Retinol binding protein 1 is a small intracellular carrier of vitamin A. The site considered here takes in its helices, several strands and the loops between them, offering both nonpolar surface and backbone available for hydrogen bonding. The starting design, a minibinder of 69 residues, meets it with two helices, a strand and connecting loops.

Target sequence: MPADFNGYWKMLSNYNFEEYLKALDVNVAVRKIANMLKPDKDIIQTGDHMIIKTLSTFKNYIMEFDIGKEFEEDLSGVDDRKCMTSVTWDGDKLLCVQKGEKEGRGWTQWIEGDEMHLVRSWSRV

Starting binder: SKARKIILKILNVMMGIDVEDEDFDGDIDFGFSFPRDPETMEEVRRERRERDREPRRLLREVIEAERAQ

Predicted starting complex, target first:
Amino acid sequence: MPADFNGYWKMLSNYNFEEYLKALDVNVAVRKIANMLKPDKDIIQTGDHMIIKTLSTFKNYIMEFDIGKEFEEDLSGVDDRKCMTSVTWDGDKLLCVQKGEKEGRGWTQWIEGDEMHLVRSWSRV
Amino acid sequence: SKARKIILKILNVMMGIDVEDEDFDGDIDFGFSFPRDPETMEEVRRERRERDREPRRLLREVIEAERAQ
Repeated sequence: MPADFNGYWKMLSNYNFEEYLKALDVNVAVRKIANMLKPDKDIIQTGDHMIIKTLSTFKNYIMEFDIGKEFEEDLSGVDDRKCMTSVTWDGDKLLCVQKGEKEGRGWTQWIEGDEMHLVRSWSRV
Repeated sequence: SKARKIILKILNVMMGIDVEDEDFDGDIDFGFSFPRDPETMEEVRRERRERDREPRRLLREVIEAERAQ
């Protein structure tokens, strides 16, 4: 197990999120609200099996998967579609690749000291 | 409402959910940091409710302003 993500995690800070929202032309009132959204994560990791619960009073999202095995992510509550998703180890980081109609979608999650980091990525190529 | 729909899509993006909406098709990476929380589950649930009070209030105000148009 390259890294231990077990535990409850509270969102504290962001990186480039305001810039992302501005690039999408989200108005200032909505951007103010968006920057106050801080979903928690509750993670249960048992060997290569993972449950990641992302929690807020607005909504929750639960991912459950085996690391290294591709699975069908059901987005019927979001976009009424399914995508093929995989989560693999990249050293001590989790690398998620979401294969839908667009390329390069996913995220990377890792731990530095006592803080967990998550970065959303888009295609650059 | 328009504002509520946008906020829910933003939450999807923050939660790692893939969103195939051209209005959310950005090319800027962003991220978040999460310290571990040693508190009890009762305290955690209370803090989630408290933390979400102000953004809920502000969203209600934006929705009301939209309806006044």

Every structure and every effect on binding described here comes from computation, not experiment. Each mutant is made from the baseline, the best binder so far, and compared with it. Mutations carry forward only when the mutant becomes the baseline.

## Positions 10, 18 and 25

Here methionine in place of Ile10, tryptophan in place of Asp18 and glutamate in place of Asp25 keep predicted binding steady. Position 18 trades salt bridges to target Arg81 and Arg105 for broader packing that includes Leu75 and Cys83. Met10 stays against target Phe17 and Leu21, while Glu25 finds a new partner in target Arg124. Gains and losses may cancel, but the individual effects cannot be separated.

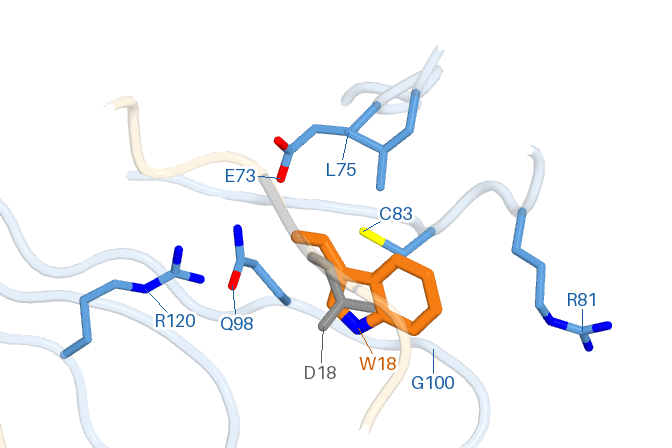
Tryptophan (orange) in place of binder Asp18 (gray), with target residues in blue, including Leu75, Arg81 and Cys83. The close-ups each come from a single predicted structure, whose polar contacts are dashed; the text goes by what most predictions agree on, which may be fewer bonds.

## Position 29

As a result of placing glutamate at Asp29, predicted affinity holds. This strand residue keeps its backbone hydrogen bond to target Asn16 and exchanges contacts with Ser121 and Trp122 for Tyr15 and Val119, apparently an even trade.

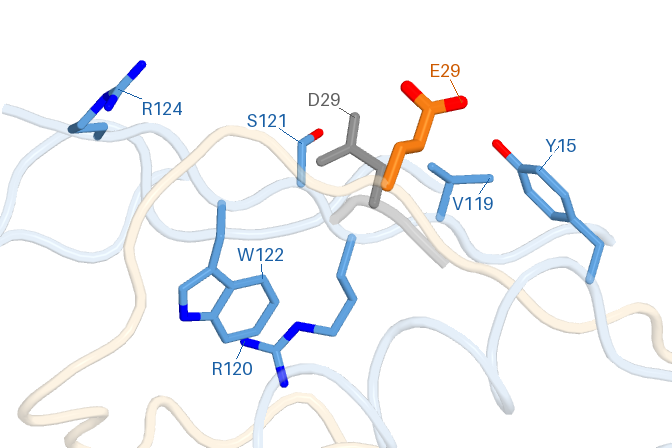
Glutamate in place of binder Asp29, with target Tyr15, Val119, Ser121 and Trp122.

## Position 11

With methionine in place of Leu11, the binder is predicted to hold the target about as tightly. Both side chains reach from the first helix to target Leu37 and Lys59, and methionine touches Pro39 instead of Phe58. Either nonpolar shape seems to serve.

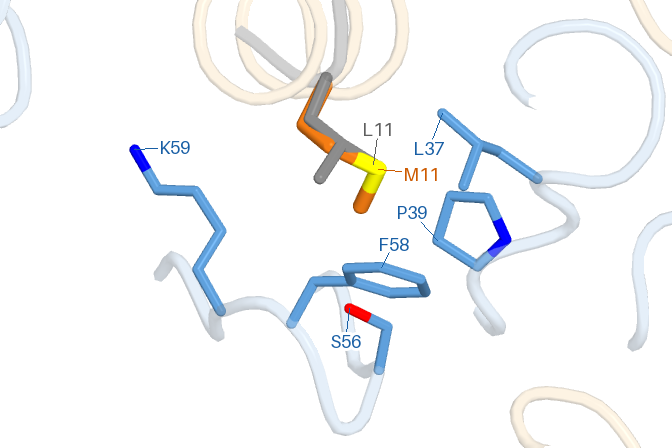
Methionine in place of binder Leu11, with target Leu37, Pro39, Phe58 and Lys59.

## Leucine at position 24

Leucine in place of Phe24: computed binding holds steady against the baseline. This loop residue gives up a backbone hydrogen bond to target Tyr20 and contact with target Leu24, resting instead on Tyr20, Ala23 and Trp122. The aromatic ring appears dispensable.

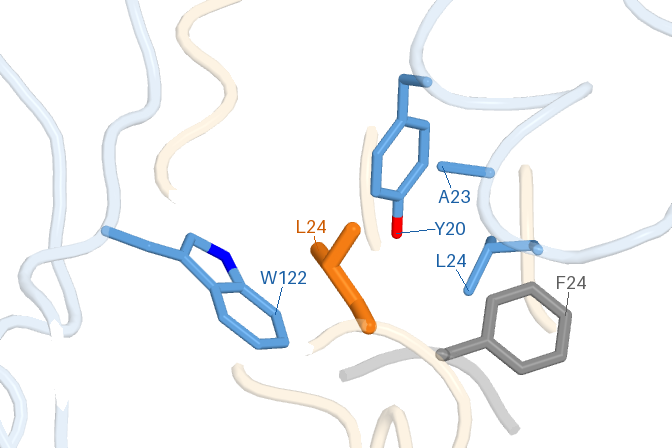
Leucine in place of binder Phe24, the old binder overlaid on the new pose, with target Tyr20, Ala23 and Trp122.

## Isoleucine at position 24

Under a mutation of Phe24 to isoleucine, expected affinity holds steady. The branched side chain lies against target Tyr20, Ala23 and Leu24, and the backbone hydrogen bond again disappears without evident cost.

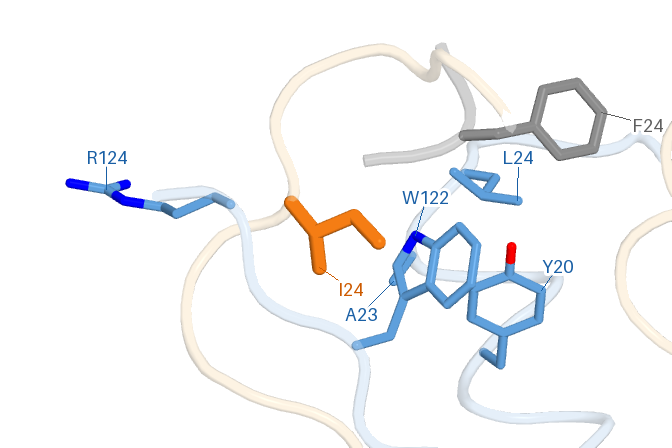
Isoleucine in place of binder Phe24, the old binder overlaid on the new pose, with target Tyr20, Ala23 and Leu24.

## Position 15

Here alanine in place of Met15 raises predicted binding, and the mutant becomes the baseline. At the end of the first helix, methionine contacts target Pro39, Thr54, Lys59 and Tyr61, of which alanine retains Thr54 and Tyr61. Meanwhile binder Ile6, Leu8 and Ile10 gain contacts with target Val26, Lys59 and Leu37, respectively. A small, helix-favoring residue may let the whole helix settle more snugly.

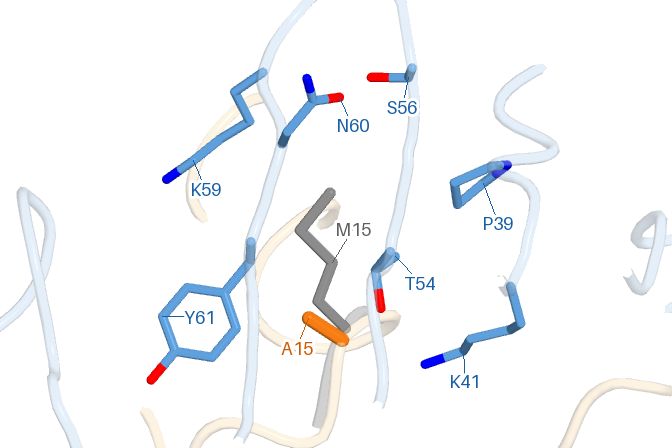
Alanine in place of binder Met15, with target Pro39, Thr54, Lys59 and Tyr61.

## Position 59

As a result of placing serine at Leu59, modelled affinity decreases sharply, and the mutation is discarded. Leucine in the second helix rests on target Ile33, whereas serine makes no lasting contact. Binder Leu8, Leu11 and Asn12 also lose touch with target Lys59. The leucine probably acts as a hydrophobic anchor that a short polar side chain cannot replace.

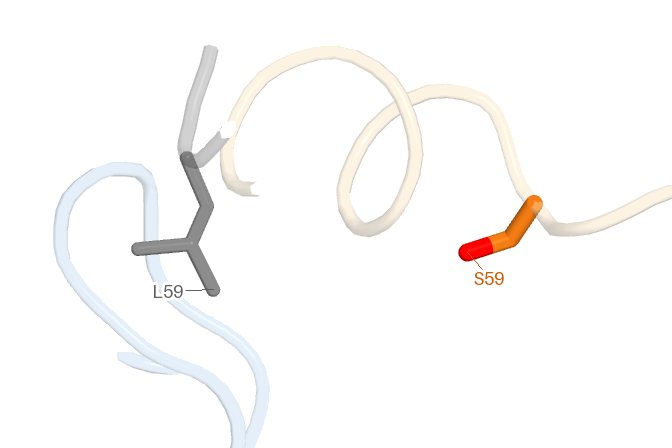
Serine in place of binder Leu59, the old binder overlaid on the new pose, with no target residue near enough to draw.

## Glutamate at position 24

With glutamate in place of Phe24, the binder is expected to bind about as tightly. In the present baseline the ring lies on target Ala23 and Trp122, while glutamate only grazes Lys102. That this packing can go unreplaced suggests it contributes little.

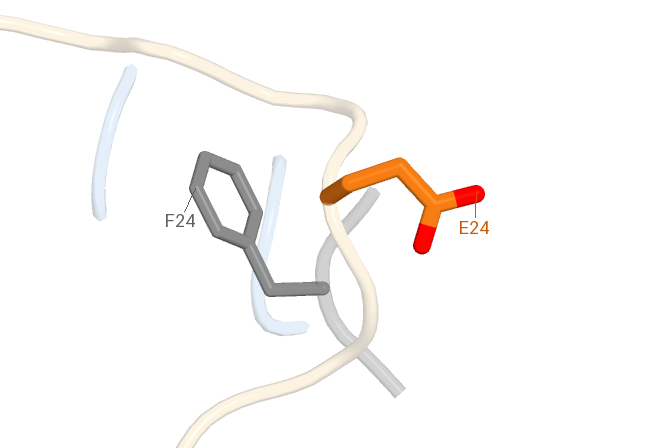
Glutamate in place of binder Phe24, the old binder overlaid on the new pose, with no target residue within drawing range.

## Position 18

Proline in place of Asp18: predicted binding stays level with the baseline. The salt bridge to target Arg105 is lost, but proline keeps contact with Cys83 and Gln98, adds packing against Glu73 and Leu75, and forms a backbone hydrogen bond with Ser76. These contacts may compensate for the missing charge.

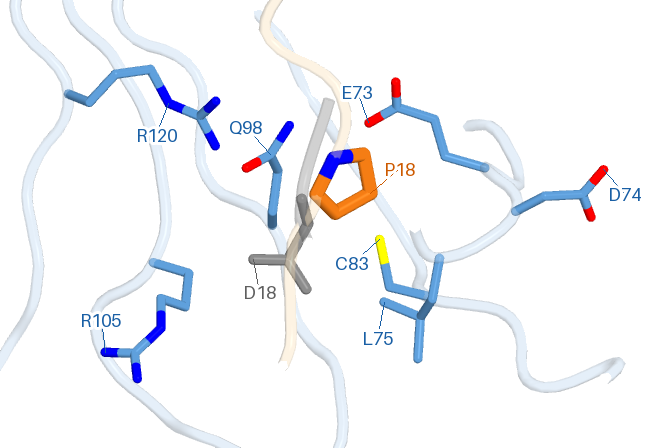
Proline in place of binder Asp18, with target Glu73, Leu75, Cys83 and Arg105.

## Position 10

Under a mutation of Ile10 to leucine, computed affinity holds steady. Isoleucine touches target Phe17, Leu21, Ala34 and Leu37, and leucine keeps only Leu21. The contacts do not explain why this loss is tolerated.

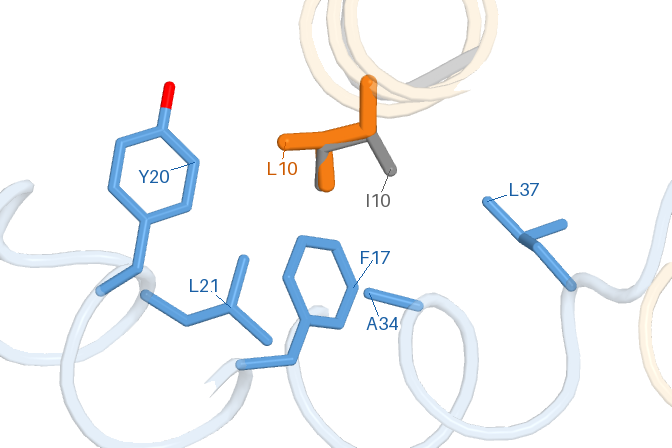
Leucine in place of binder Ile10, with target Phe17, Leu21, Ala34 and Leu37.

## Position 51

Here glutamate in place of Arg51 leaves predicted binding about the same. From the second helix, arginine forms a salt bridge with target Asp40 and a hydrogen bond to the Lys38 backbone. Glutamate brings a like charge near Asp40 but pairs with target Lys10, which may offset the repulsion.

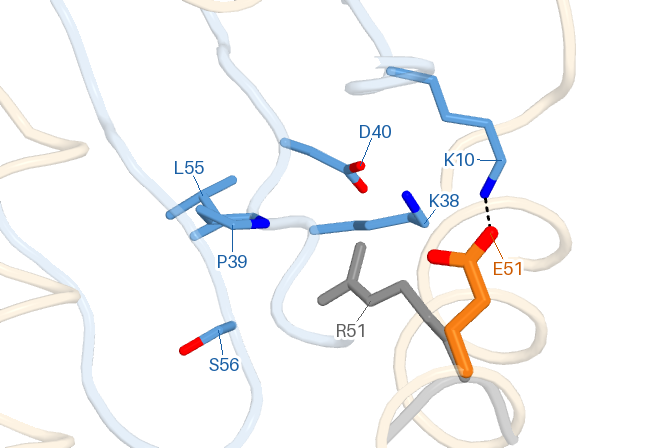
Glutamate in place of binder Arg51, with target Lys10, Lys38 and Asp40.

## Positions 17, 19 and 37

As a result of placing tyrosine at Ile17, alanine at Val19 and glutamate at Asp37, expected affinity holds. Tyr17 extends its packing to target Met63 and Glu73, while Ala19 loses a backbone hydrogen bond to target Arg105 and firm contact with Trp122. Glu37 preserves backbone pairing with target Tyr8. These loop mutations may balance one another.

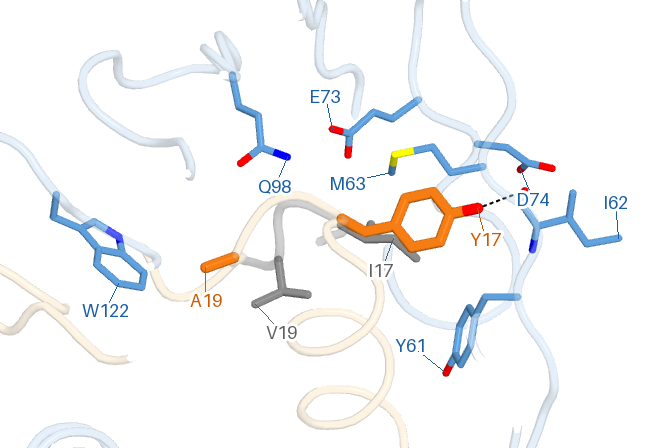
Tyrosine and alanine in place of binder Ile17 and Val19, with target Tyr61, Met63, Glu73 and Trp122.

## Positions 7, 15 and 36

With methionine in place of Ile7, glutamate in place of Ala15 and lysine in place of Arg36, the binder is predicted to bind less tightly, so the baseline stands. Position 7 loses target Ala34, and position 36 loses a hydrogen bond to the backbone of target Asp4. Glu15 gains a salt bridge to target Lys59 but restores bulk where trimming helped earlier. Any of the three could be responsible.

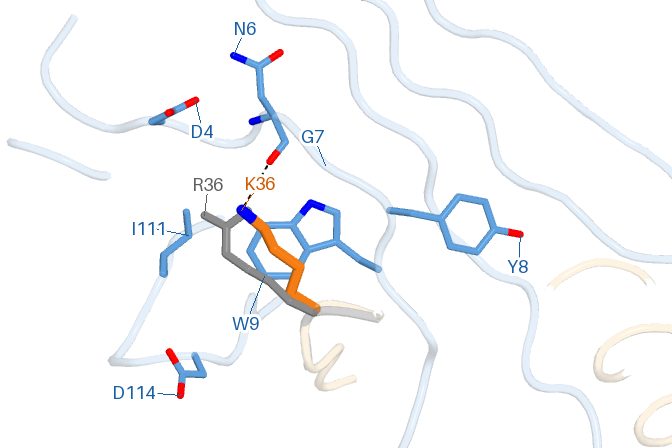
Lysine in place of binder Arg36, with target Asp4, Asn6, Trp9 and Asp114.

## Tyrosine at position 24

Tyrosine in place of Phe24: modelled binding holds steady against the baseline. Tyrosine retains target Ala23 and Trp122, adds Tyr20 and Leu24, and makes a backbone hydrogen bond with Lys102. Extra contacts at this position seem to matter as little as lost ones.

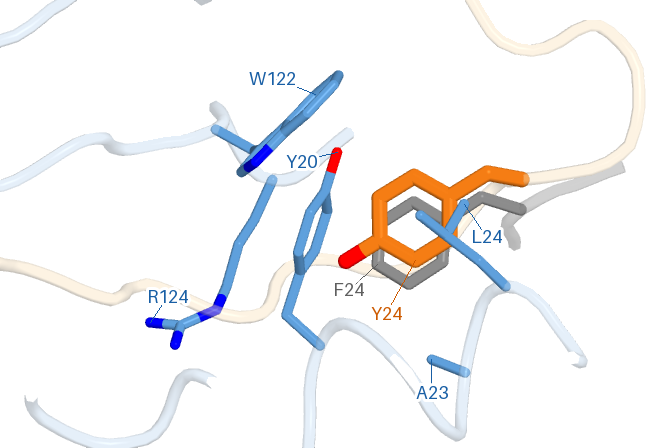
Tyrosine in place of binder Phe24, with target Tyr20, Ala23, Leu24 and Trp122.

## Position 8

Under a mutation of Leu8 to valine, predicted affinity holds steady. Leucine in the first helix leans on target Lys59, which the shorter valine scarcely reaches. That contact is probably peripheral.

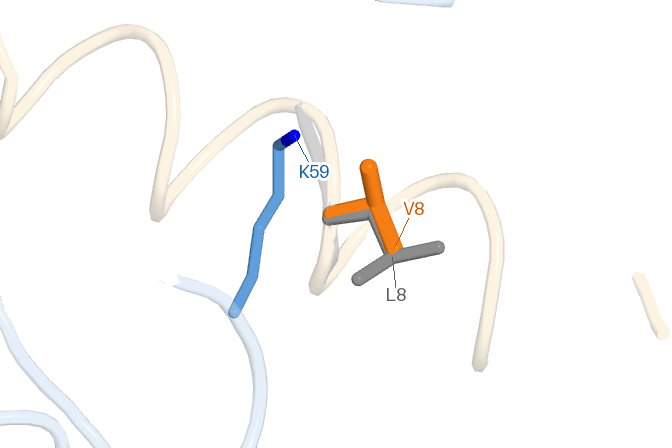
Valine in place of binder Leu8, with target Lys59.

## Positions 12, 22 and 30

Here lysine in place of Asn12, aspartate in place of Glu22 and isoleucine in place of Phe30 raise predicted binding, and all three enter the baseline. Position 12 leaves target Lys59 and Val78 to lie along Tyr61 and hydrogen bond to the backbone of Leu75 and Ser76, an arrangement suited to a long chain tipped with an amine. Asp22 merely brushes target Lys102, where glutamate had no stable partner. Ile30 keeps backbone pairing with target Arg120, losing Phe17 and gaining Trp122. No mutant isolates the source of the improvement.

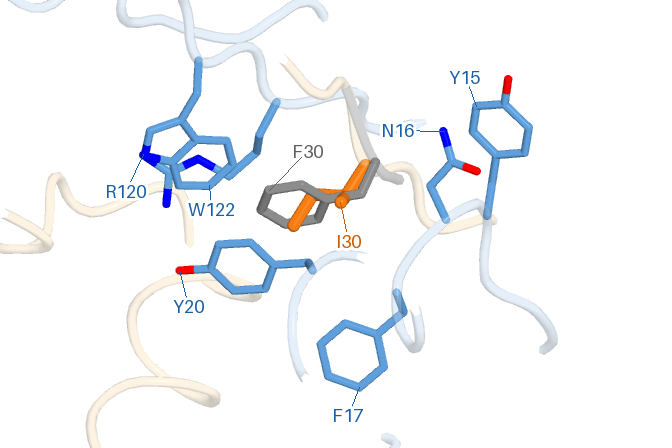
Isoleucine in place of binder Phe30, with target Asn16, Phe17, Tyr20, Arg120 and Trp122.

## Position 31

As a result of placing alanine at Gly31, computed affinity increases, and this mutant becomes the baseline. Glycine pairs with the backbone of target Tyr15, but alanine pairs with Leu12 and Ser13: the modelled binder strand has slipped by two residues. Binder Ile28 now pairs with target Arg120, Asp29 with target Tyr15, Ile30 with target Leu118, and Phe32 with target Met116.

Because side chains alternate along a strand, such a shift keeps the nonpolar ones facing the same way. The gain plausibly reflects this new register, perhaps helped by a less flexible backbone, more than any direct contact of the added methyl group.

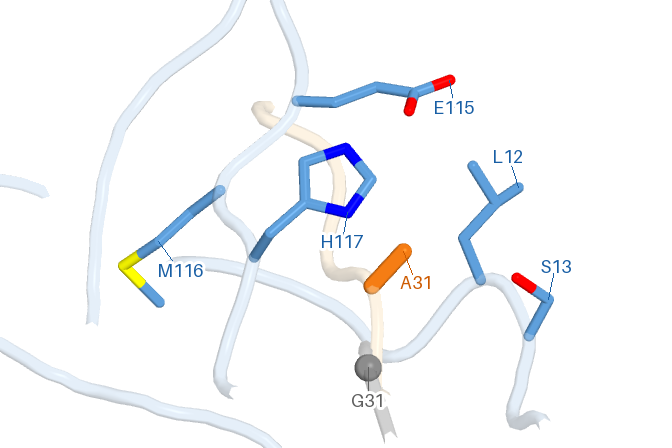
Alanine in place of binder Gly31, the old binder overlaid on the new pose, with target Leu12, Ser13 and Met116.

## The resulting design

The best design carries Lys12, Ala15, Asp22, Ile30 and Ala31. Its predicted binding is far better than that of the start, and its interface is modelled with confidence.

Final binder: SKARKIILKILKVMAGIDVEDDDFDGDIDIAFSFPRDPETMEEVRRERRERDREPRRLLREVIEAERAQ

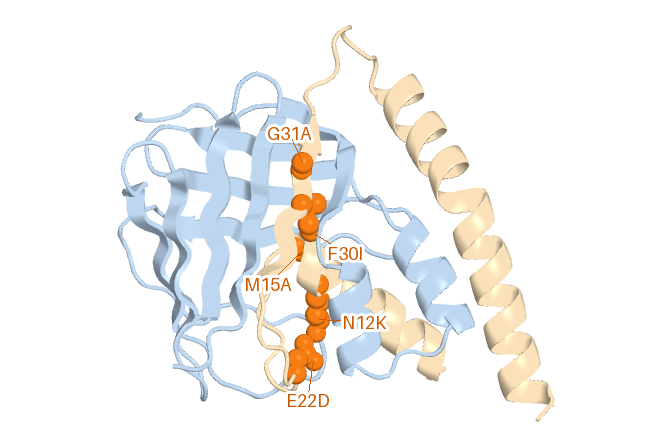
The whole final complex, with the target pale blue, the binder pale orange and side chains that differ from the start as orange spheres.

## What the target asks of a binder

The predictions favor a first helix with a nonpolar face, where binder positions 6, 7, 10, 11 and 14 cover target residues including Phe17, Leu21, Val30 and Leu37. Position 15 does best with small alanine. Lysine at 12 reaches the target backbone at Leu75 and Ser76, although its benefit is seen only alongside other mutations.

The favored strand pairs with target backbone on both sides, with hydrophobic residues at 28, 30 and 32 and alanine in preference to glycine at 31. In the second helix, the predictions favor a hydrophobic residue such as leucine at 59, against target Ile33 and Phe58. Binder positions 18, 24 and 51 accept quite different chemistry in the backgrounds tested, and 8, 10, 11 and 29 accept conservative replacements.

The clearest thing to avoid is a small polar residue at 59. The combination of methionine at 7, glutamate at 15 and lysine at 36 is also disfavored in the predictions, despite the salt bridge it adds.